Shaping a minibinder against a PTS EIIA domain

A methionine in a surface loop, covered by four side chains of the starting binder, marked the centre of the site on this PTS EIIA type-1 domain-containing protein. Hydrophobic neighbours and several acidic residues surrounded it. Every structure and effect described here was computed, and none was measured.

Target: MFGFGKKKEKVVSVADGELIPITKVNDDVFSEKMMGDGFAVIPADNKVYSPVSGTVSTVFPTGHAIGITTDKGLEVLVHMGLDTVELNGEPFVGKVKQGQKIDKGDLLSFMDIDSVKDSGRDSVIVIVYTNMDVTREVPEISDQSTTHGDEVGEIHYN

Starting 83-residue binder: MKKRMSEKQLKKILRKALKKEKSDPEFARILLRLAFRMFNPNFDPEEAKEKAEEYLEKIQELKEKGVSEEEIVDEIAELIMEQ

Modelled complex:
């Protein structure tokens, strides 16, 4: 109780690669923030890690996306690649289950980025805060190199 | 709410949900829930999930009847805005 500041959530990078603003994603559902604000990482290797601590709320049937809900109630979607549901799970090996408690930086999945690219699809990993109404402030993002677990910024809750 | 959503943006989101309805129904549910909640901010999250399921089922029924995608979008948009 002592030392309580504003409600905050630290968010970390999900992969080794390039951190970019969500507005640069080549899919208007994400870049126009139809699902919420967030960020993206253009991955350099196949390992995808959790951006937040919380509970895995959803593992999509084909494994291309994972939903995580933080203890403070932020709902985060980790969407691996664009239109990758169409690959029927082939590039993905999931490492978490619905209901599993996880910490930021924990391994979520493998995504075979070469397979995604060979199919003609973008391998970008998109992180979306899908319940923005609980947030007062989200991190500002600029293009930069990133390693998984690097601090991206903080979400400030209402 | 601080973010504005126009009818035009609502229909844009609904078109995306319609295109994903069969291939990625979890993605479509998120879009429908967000569309509903942004137009109906007084509904709690569980009610929004129930409405998203209701709209997804309605989309499926209308598609089975051969209703065009634009007519489906118009009908679902009307339901959301009338809540």
């Amino acid at each position: 109780m002592f030392g309580f500041g504003k409600k905050k959530e630290k968010v970390v990078s999900v992969a080794d690669g390039e951190l970019i603003p969500i507005t640069k994603v080549n899919d208007d559902v994400f870049s126009e923030k139809m699902m919420g604000d967030g960020f993206a990482v253009i991955p350099a290797d196949n390992k995808v890690y959790s951006p937040v601590s919380g509970t895995v709320s959803t593992v999509f049937p084909t494994g291309h996306a994972i939903g995580i809900t933080t203890d403070k109630g932020l709902e985060v979607l980790v969407h691996m690649g664009l239109d990758t549901v169409e690959l029927n799970g082939e590039p993905f090996v999931g490492k978490v289950k619905q209901g599993q408690k996880i910490d930021k930086g924990d391994l979520l999945s493998f995504m075979d980025i070469d397979s995604v690219k060979d199919s003609g699809r973008d391998s970008v990993i998109v992180i979306v805060y899908t319940n923005m109404d609980v947030t007062r402030e989200v991190p500002e993002i600029s293009d930069q190199s990133t390693t998984h677990g690097d601090e991206v910024g903080e979400i400030h809750y209402n | 709410m601080k973010k504005r959503m126009s009818e035009k943006q609502l229909k844009k989101i609904l078109r995306k949900a319609l295109k994903k309805e069969k291939s990625d129904p979890e993605f479509a549910r998120i879009l429908l829930r967000l569309a509903f909640r942004m137009f109906n901010p007084n509904f709690d999250p569980e009610e929004a999930k129930e409405k998203a399921e209701e709209y997804l089922e309605k989309i499926q029924e209308l598609k089975e009847k051969g209703v065009s995608e634009e007519e489906i979008v118009d009908e679902i948009a009307e339901l959301i805005m009338e809540q």

The binder's second helix covered that methionine, target Met35, with Phe27, Ile30, Leu31 and Leu34. On its first helix, Lys12, Lys16 and Lys20 paired with target Glu32, Asp28 and Asp83. Each mutant was compared with its parent, the best design up to that point. All substitutions were in the binder.

Lys20Arg left predicted affinity essentially unchanged. The lysine's salt bridge to target Asp83 gave way to glancing contact with Asp27, Asp83 and Val85, suggesting that the bridge contributed little. The parent was retained.

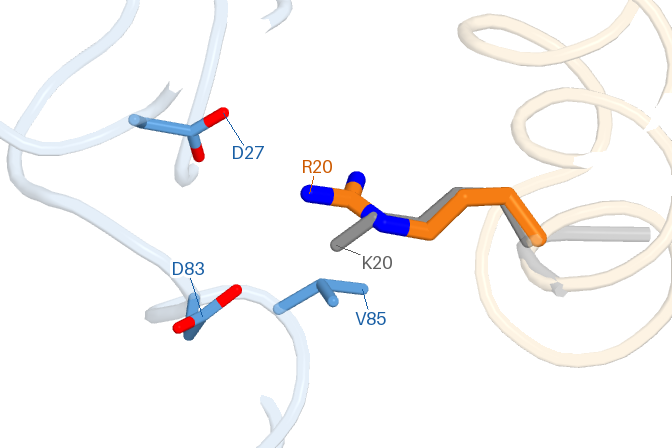
Lys20Arg near target Asp27, Asp83 and Val85, with the old side chain gray, the new one orange and target residues blue. The close-ups each come from a single predicted structure, whose polar contacts are dashed; the description keeps to bonds found in a majority of the models.

Ile13Lys with Phe27Leu weakened predicted binding. Lys13, in the first helix, still lay against target Met34 and added a hydrogen bond to its backbone. Phe27 had touched target Val29, Phe30, Met35 and His79, whereas leucine reached only Met35. The smaller side chain probably underfilled this space, although the two substitutions were not separated.

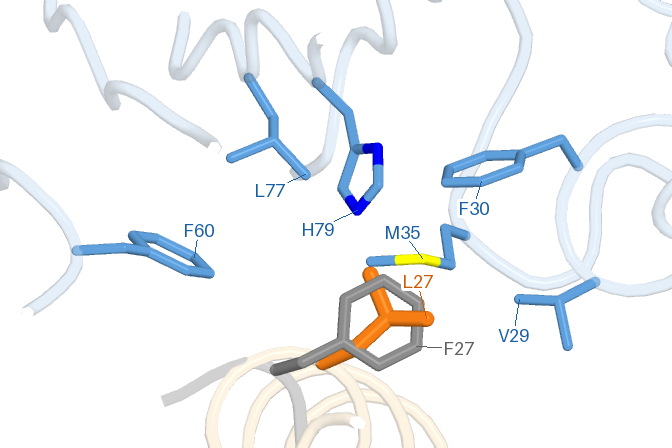
Phe27Leu among target Val29, Phe30, Met35 and His79.

With Asp24Ala, predicted affinity was much lower. From the loop between the first two helices, the aspartate had hydrogen-bonded to target His64 and rested on Val85. The mutant could not be placed reliably, so a role for the carboxylate in anchoring or shaping the loop was only an inference.

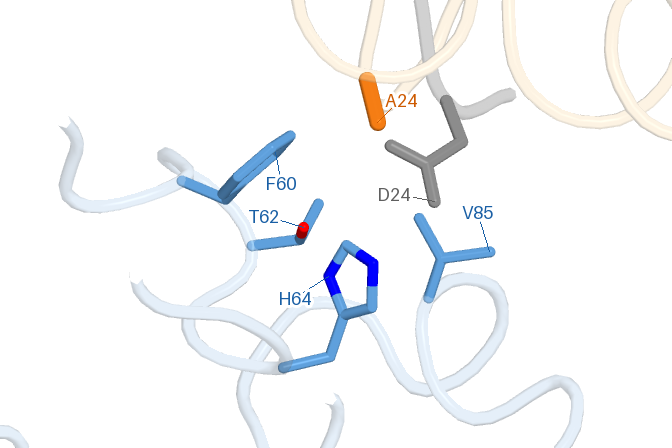
Asp24Ala beside target Thr62, His64 and Val85.

Lys16Arg made no appreciable difference to predicted binding. Arginine preserved the salt bridge to target Asp28 and the packing on Val29, and also paired with Asp27. Either positive side chain seemed to suit this acidic patch, and the lysine stayed.

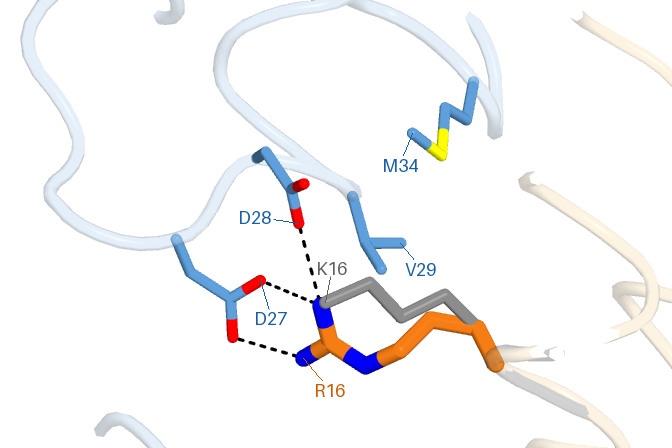
Lys16Arg with target Asp27, Asp28 and Val29.

Predicted binding was far weaker for the combination of Ser23Val and Phe27Val. At the end of the first helix, Ser23 had grazed target Val85, and its replacement lay against Glu86. Val27, like leucine before it, kept only target Met35. New polar contacts elsewhere did not compensate. Both mutants lacking the ring pointed to a need for bulk at position 27, though each carried a second substitution.

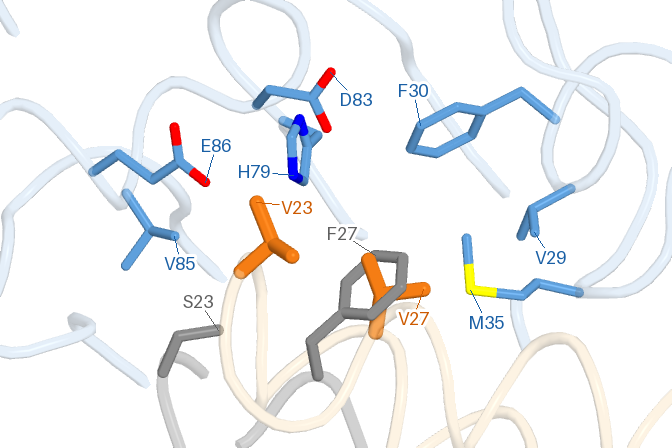
Phe27Val and Ser23Val with target Met35, His79, Val85 and Glu86.

Pairing Lys16Asp with Leu31His sharply lowered predicted affinity, and no dependable binding arrangement emerged. Aspartate put a negative charge where lysine had paired with target Asp28, while histidine put a polar ring where leucine had covered Met35. Either could have been responsible.

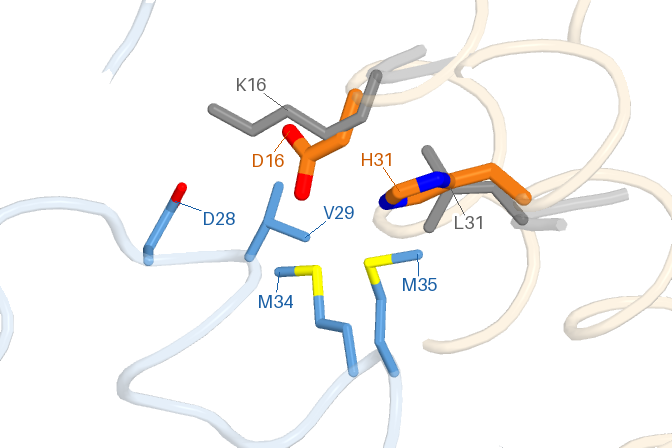
Lys16Asp and Leu31His, laid onto the parent's pose, near target Asp28, Val29, Met34 and Met35.

Ile30Ser made predicted binding much weaker. Isoleucine had spanned target Met35 and Leu77, a nonpolar surface that a small hydroxyl-bearing side chain would cover poorly. The mutant's position on the target was too uncertain to confirm that explanation.

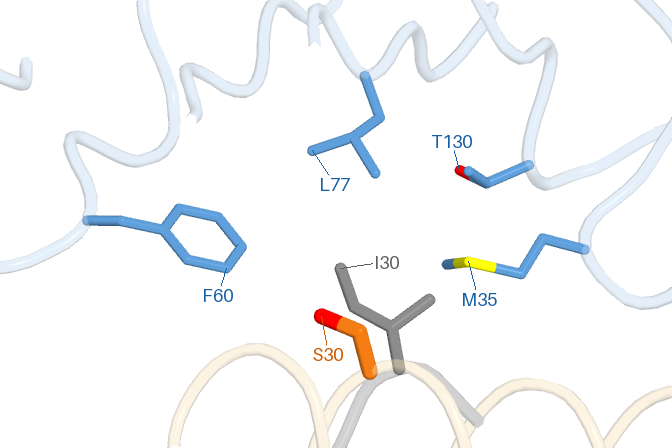
Ile30Ser near target Met35, Phe60 and Leu77.

A mutant carrying Lys20Ala and Glu64Lys roughly matched the parent in predicted affinity. Alanine exchanged the salt bridge to target Asp83 for packing on Val85, while position 64, in the third helix, made no lasting contact in either form. The binder shifted, bringing its Met5 and Gln9 onto target Met34 but losing some Phe27 packing and the bond from Asp24 to target His64. That bond thus appeared dispensable. Neither substitution was kept.

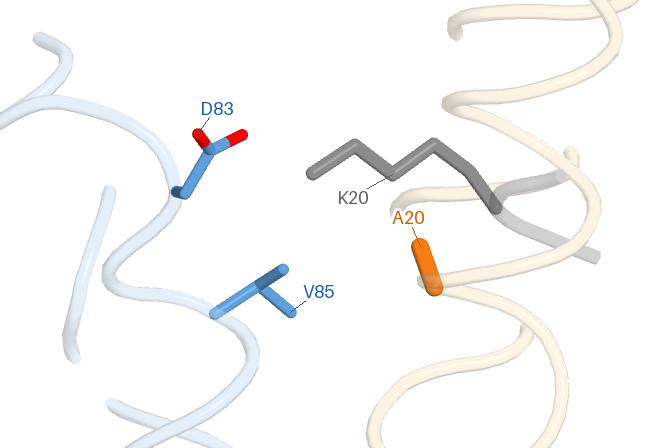
Lys20Ala beside target Asp83 and Val85.

For Lys20Tyr with Asp24Thr, predicted affinity fell steeply. Tyrosine hydrogen-bonded to target Asp83 and lay on Val85. Threonine touched target Thr62 and Val85 without bonding to His64, and binder Phe27 and Ile30 both lost hold of target Met35. Since position 20 had tolerated other residues and Asp24Ala had been damaging alone, removal of the aspartate was the likelier cause, though the bulky tyrosine was not cleared.

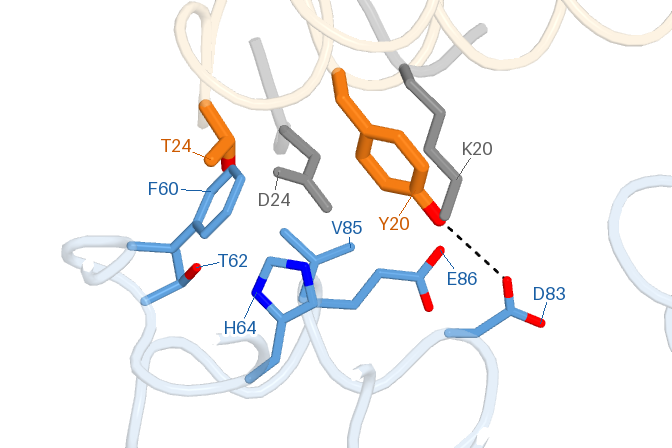
Asp24Thr and Lys20Tyr with target Thr62, His64, Asp83 and Val85.

Leu34Asp gave a lower predicted affinity. Leucine had packed on target Met35, but aspartate only skimmed Met34, Met35 and Thr130, and binder Ile30 lost target Leu77. A carboxylate was presumably a poor cover for methionine, and a new bond from binder Arg33 to the backbone of target Thr130 did not make up the loss.

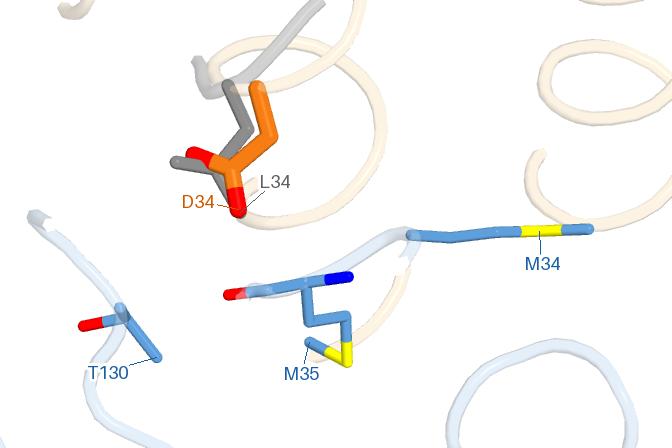
Leu34Asp near target Met34, Met35 and Thr130.

Predicted binding held steady with Tyr55Thr. Neither residue at this third-helix position made sustained contact with the target. Binder Ile30 gained a contact with target Phe60, to no evident benefit, and the tyrosine remained.

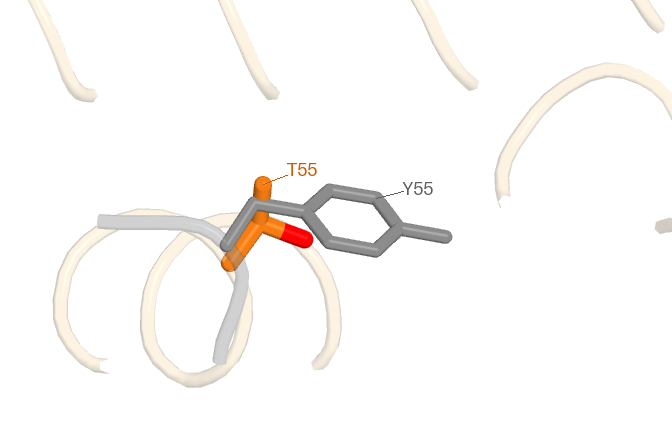
Tyr55Thr, with no target residue close enough to be drawn.

Arg33Phe greatly weakened predicted binding. This second-helix arginine had formed a salt bridge with target Glu75, whereas phenylalanine lay against Phe60. The binder moved, Phe27 left target Met35, and Asp24 came close to the like-charged target Asp83. The added aromatic contact apparently came at the expense of the wider fit.

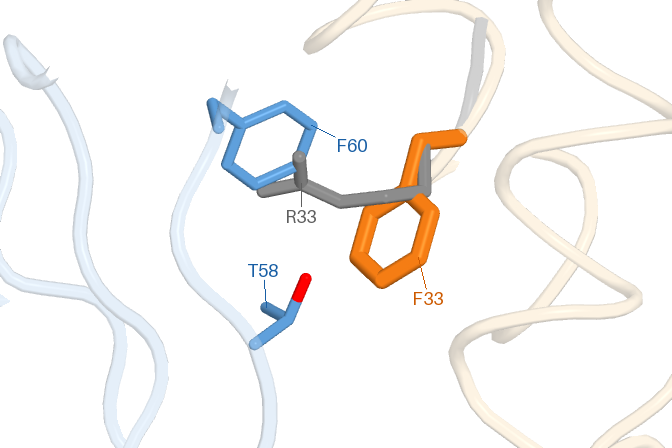
Arg33Phe near target Thr58 and Phe60, with the old binder laid onto the new pose.

With Met38Asn, predicted affinity was higher. The methionine, farther along the second helix, had made no consistent contact, but asparagine hydrogen-bonded to the backbone of target Met34. Binder Met5 and Gln9 also settled against that residue. The short amide probably helped by satisfying an exposed backbone group in the target's loop. This mutant became the parent.

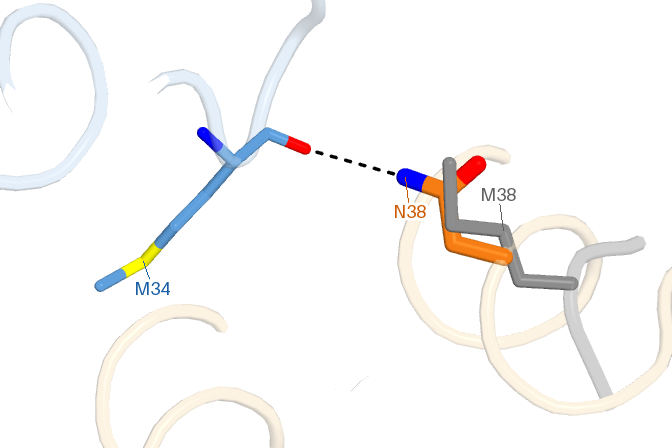
Met38Asn beside target Met34.

On that background, Ser23Ala with Ile30Val produced weaker predicted binding. Position 23 made only marginal contact before and after. Isoleucine had touched target Met35 and Phe60 in this parent, but valine reached only Met35, and binder Met5 and Gln9 slipped off target Met34. As with Ile30Ser, reduced nonpolar bulk was a plausible cause, though Ser23Ala could have contributed. The parent stood.

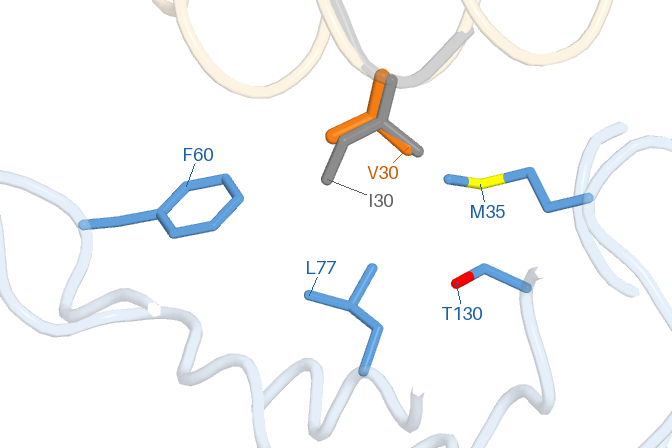
Ile30Val near target Met35, Phe60 and Leu77.

Lys20Ala together with Ile30Phe strengthened predicted binding. Alanine again rested on target Val85, while binder Lys16 took over the salt bridge to Asp83 and binder Ser23 bonded to Asn88. The new ring left target Met35 and covered Phe60 and Leu77. Binder Phe27 lost target Phe30 and Met35, and Asp24 lost its bond to His64. The earlier neutral mutant containing Lys20Ala suggested that the larger nonpolar residue at position 30 drove the gain, but Ile30Phe was never tested alone. Both substitutions were kept.

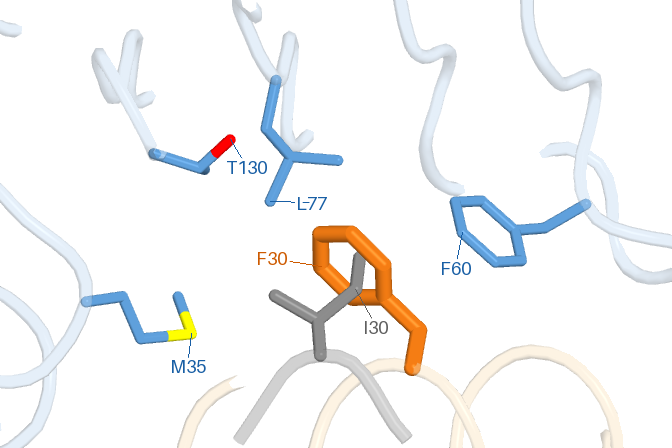
Ile30Phe with target Met35, Phe60, Leu77 and Thr130.

This mutant, combining Lys20Ala, Ile30Phe and Met38Asn, was the best overall, with a confidently modelled interface and much higher predicted affinity than the starting binder.

Final binder: MKKRMSEKQLKKILRKALKAEKSDPEFARFLLRLAFRNFNPNFDPEEAKEKAEEYLEKIQELKEKGVSEEEIVDEIAELIMEQ

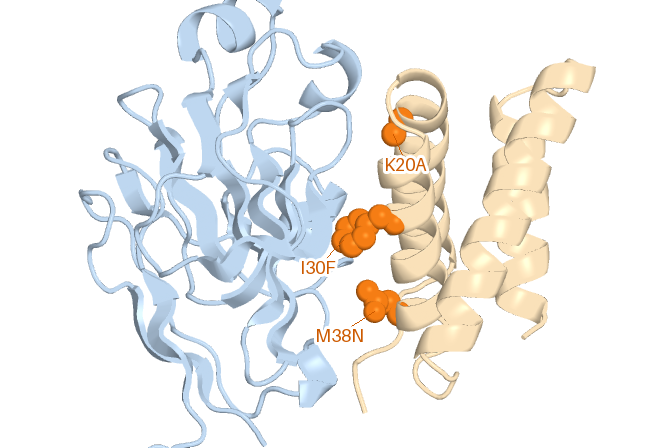
The final complex, with the target pale blue, the binder pale orange and side chains differing from the start as orange spheres.

The predictions favored a substantial hydrophobic face on the binder's second helix. In the final model, Phe27 met target Phe60, His64, His79 and Val85, binder Phe30 covered target Phe60 and Leu77, and Leu31 and Leu34 covered target Met35. Mutants with smaller or polar residues at these positions all had weaker predicted binding.

Around that face, the predictions favored Asn38 against the backbone of target Met34, Asp24 in the loop, where it ultimately bonded to target Thr62, and lysine or arginine at position 16 facing the target's aspartates. Position 20 needed no charge, and the third-helix substitutions made little apparent difference. The models argued against replacing Asp24, putting an acid at position 34 or possibly 16, and trading Arg33 for phenylalanine, even though binder Arg37 had taken over the bridge to target Glu75 in the final design.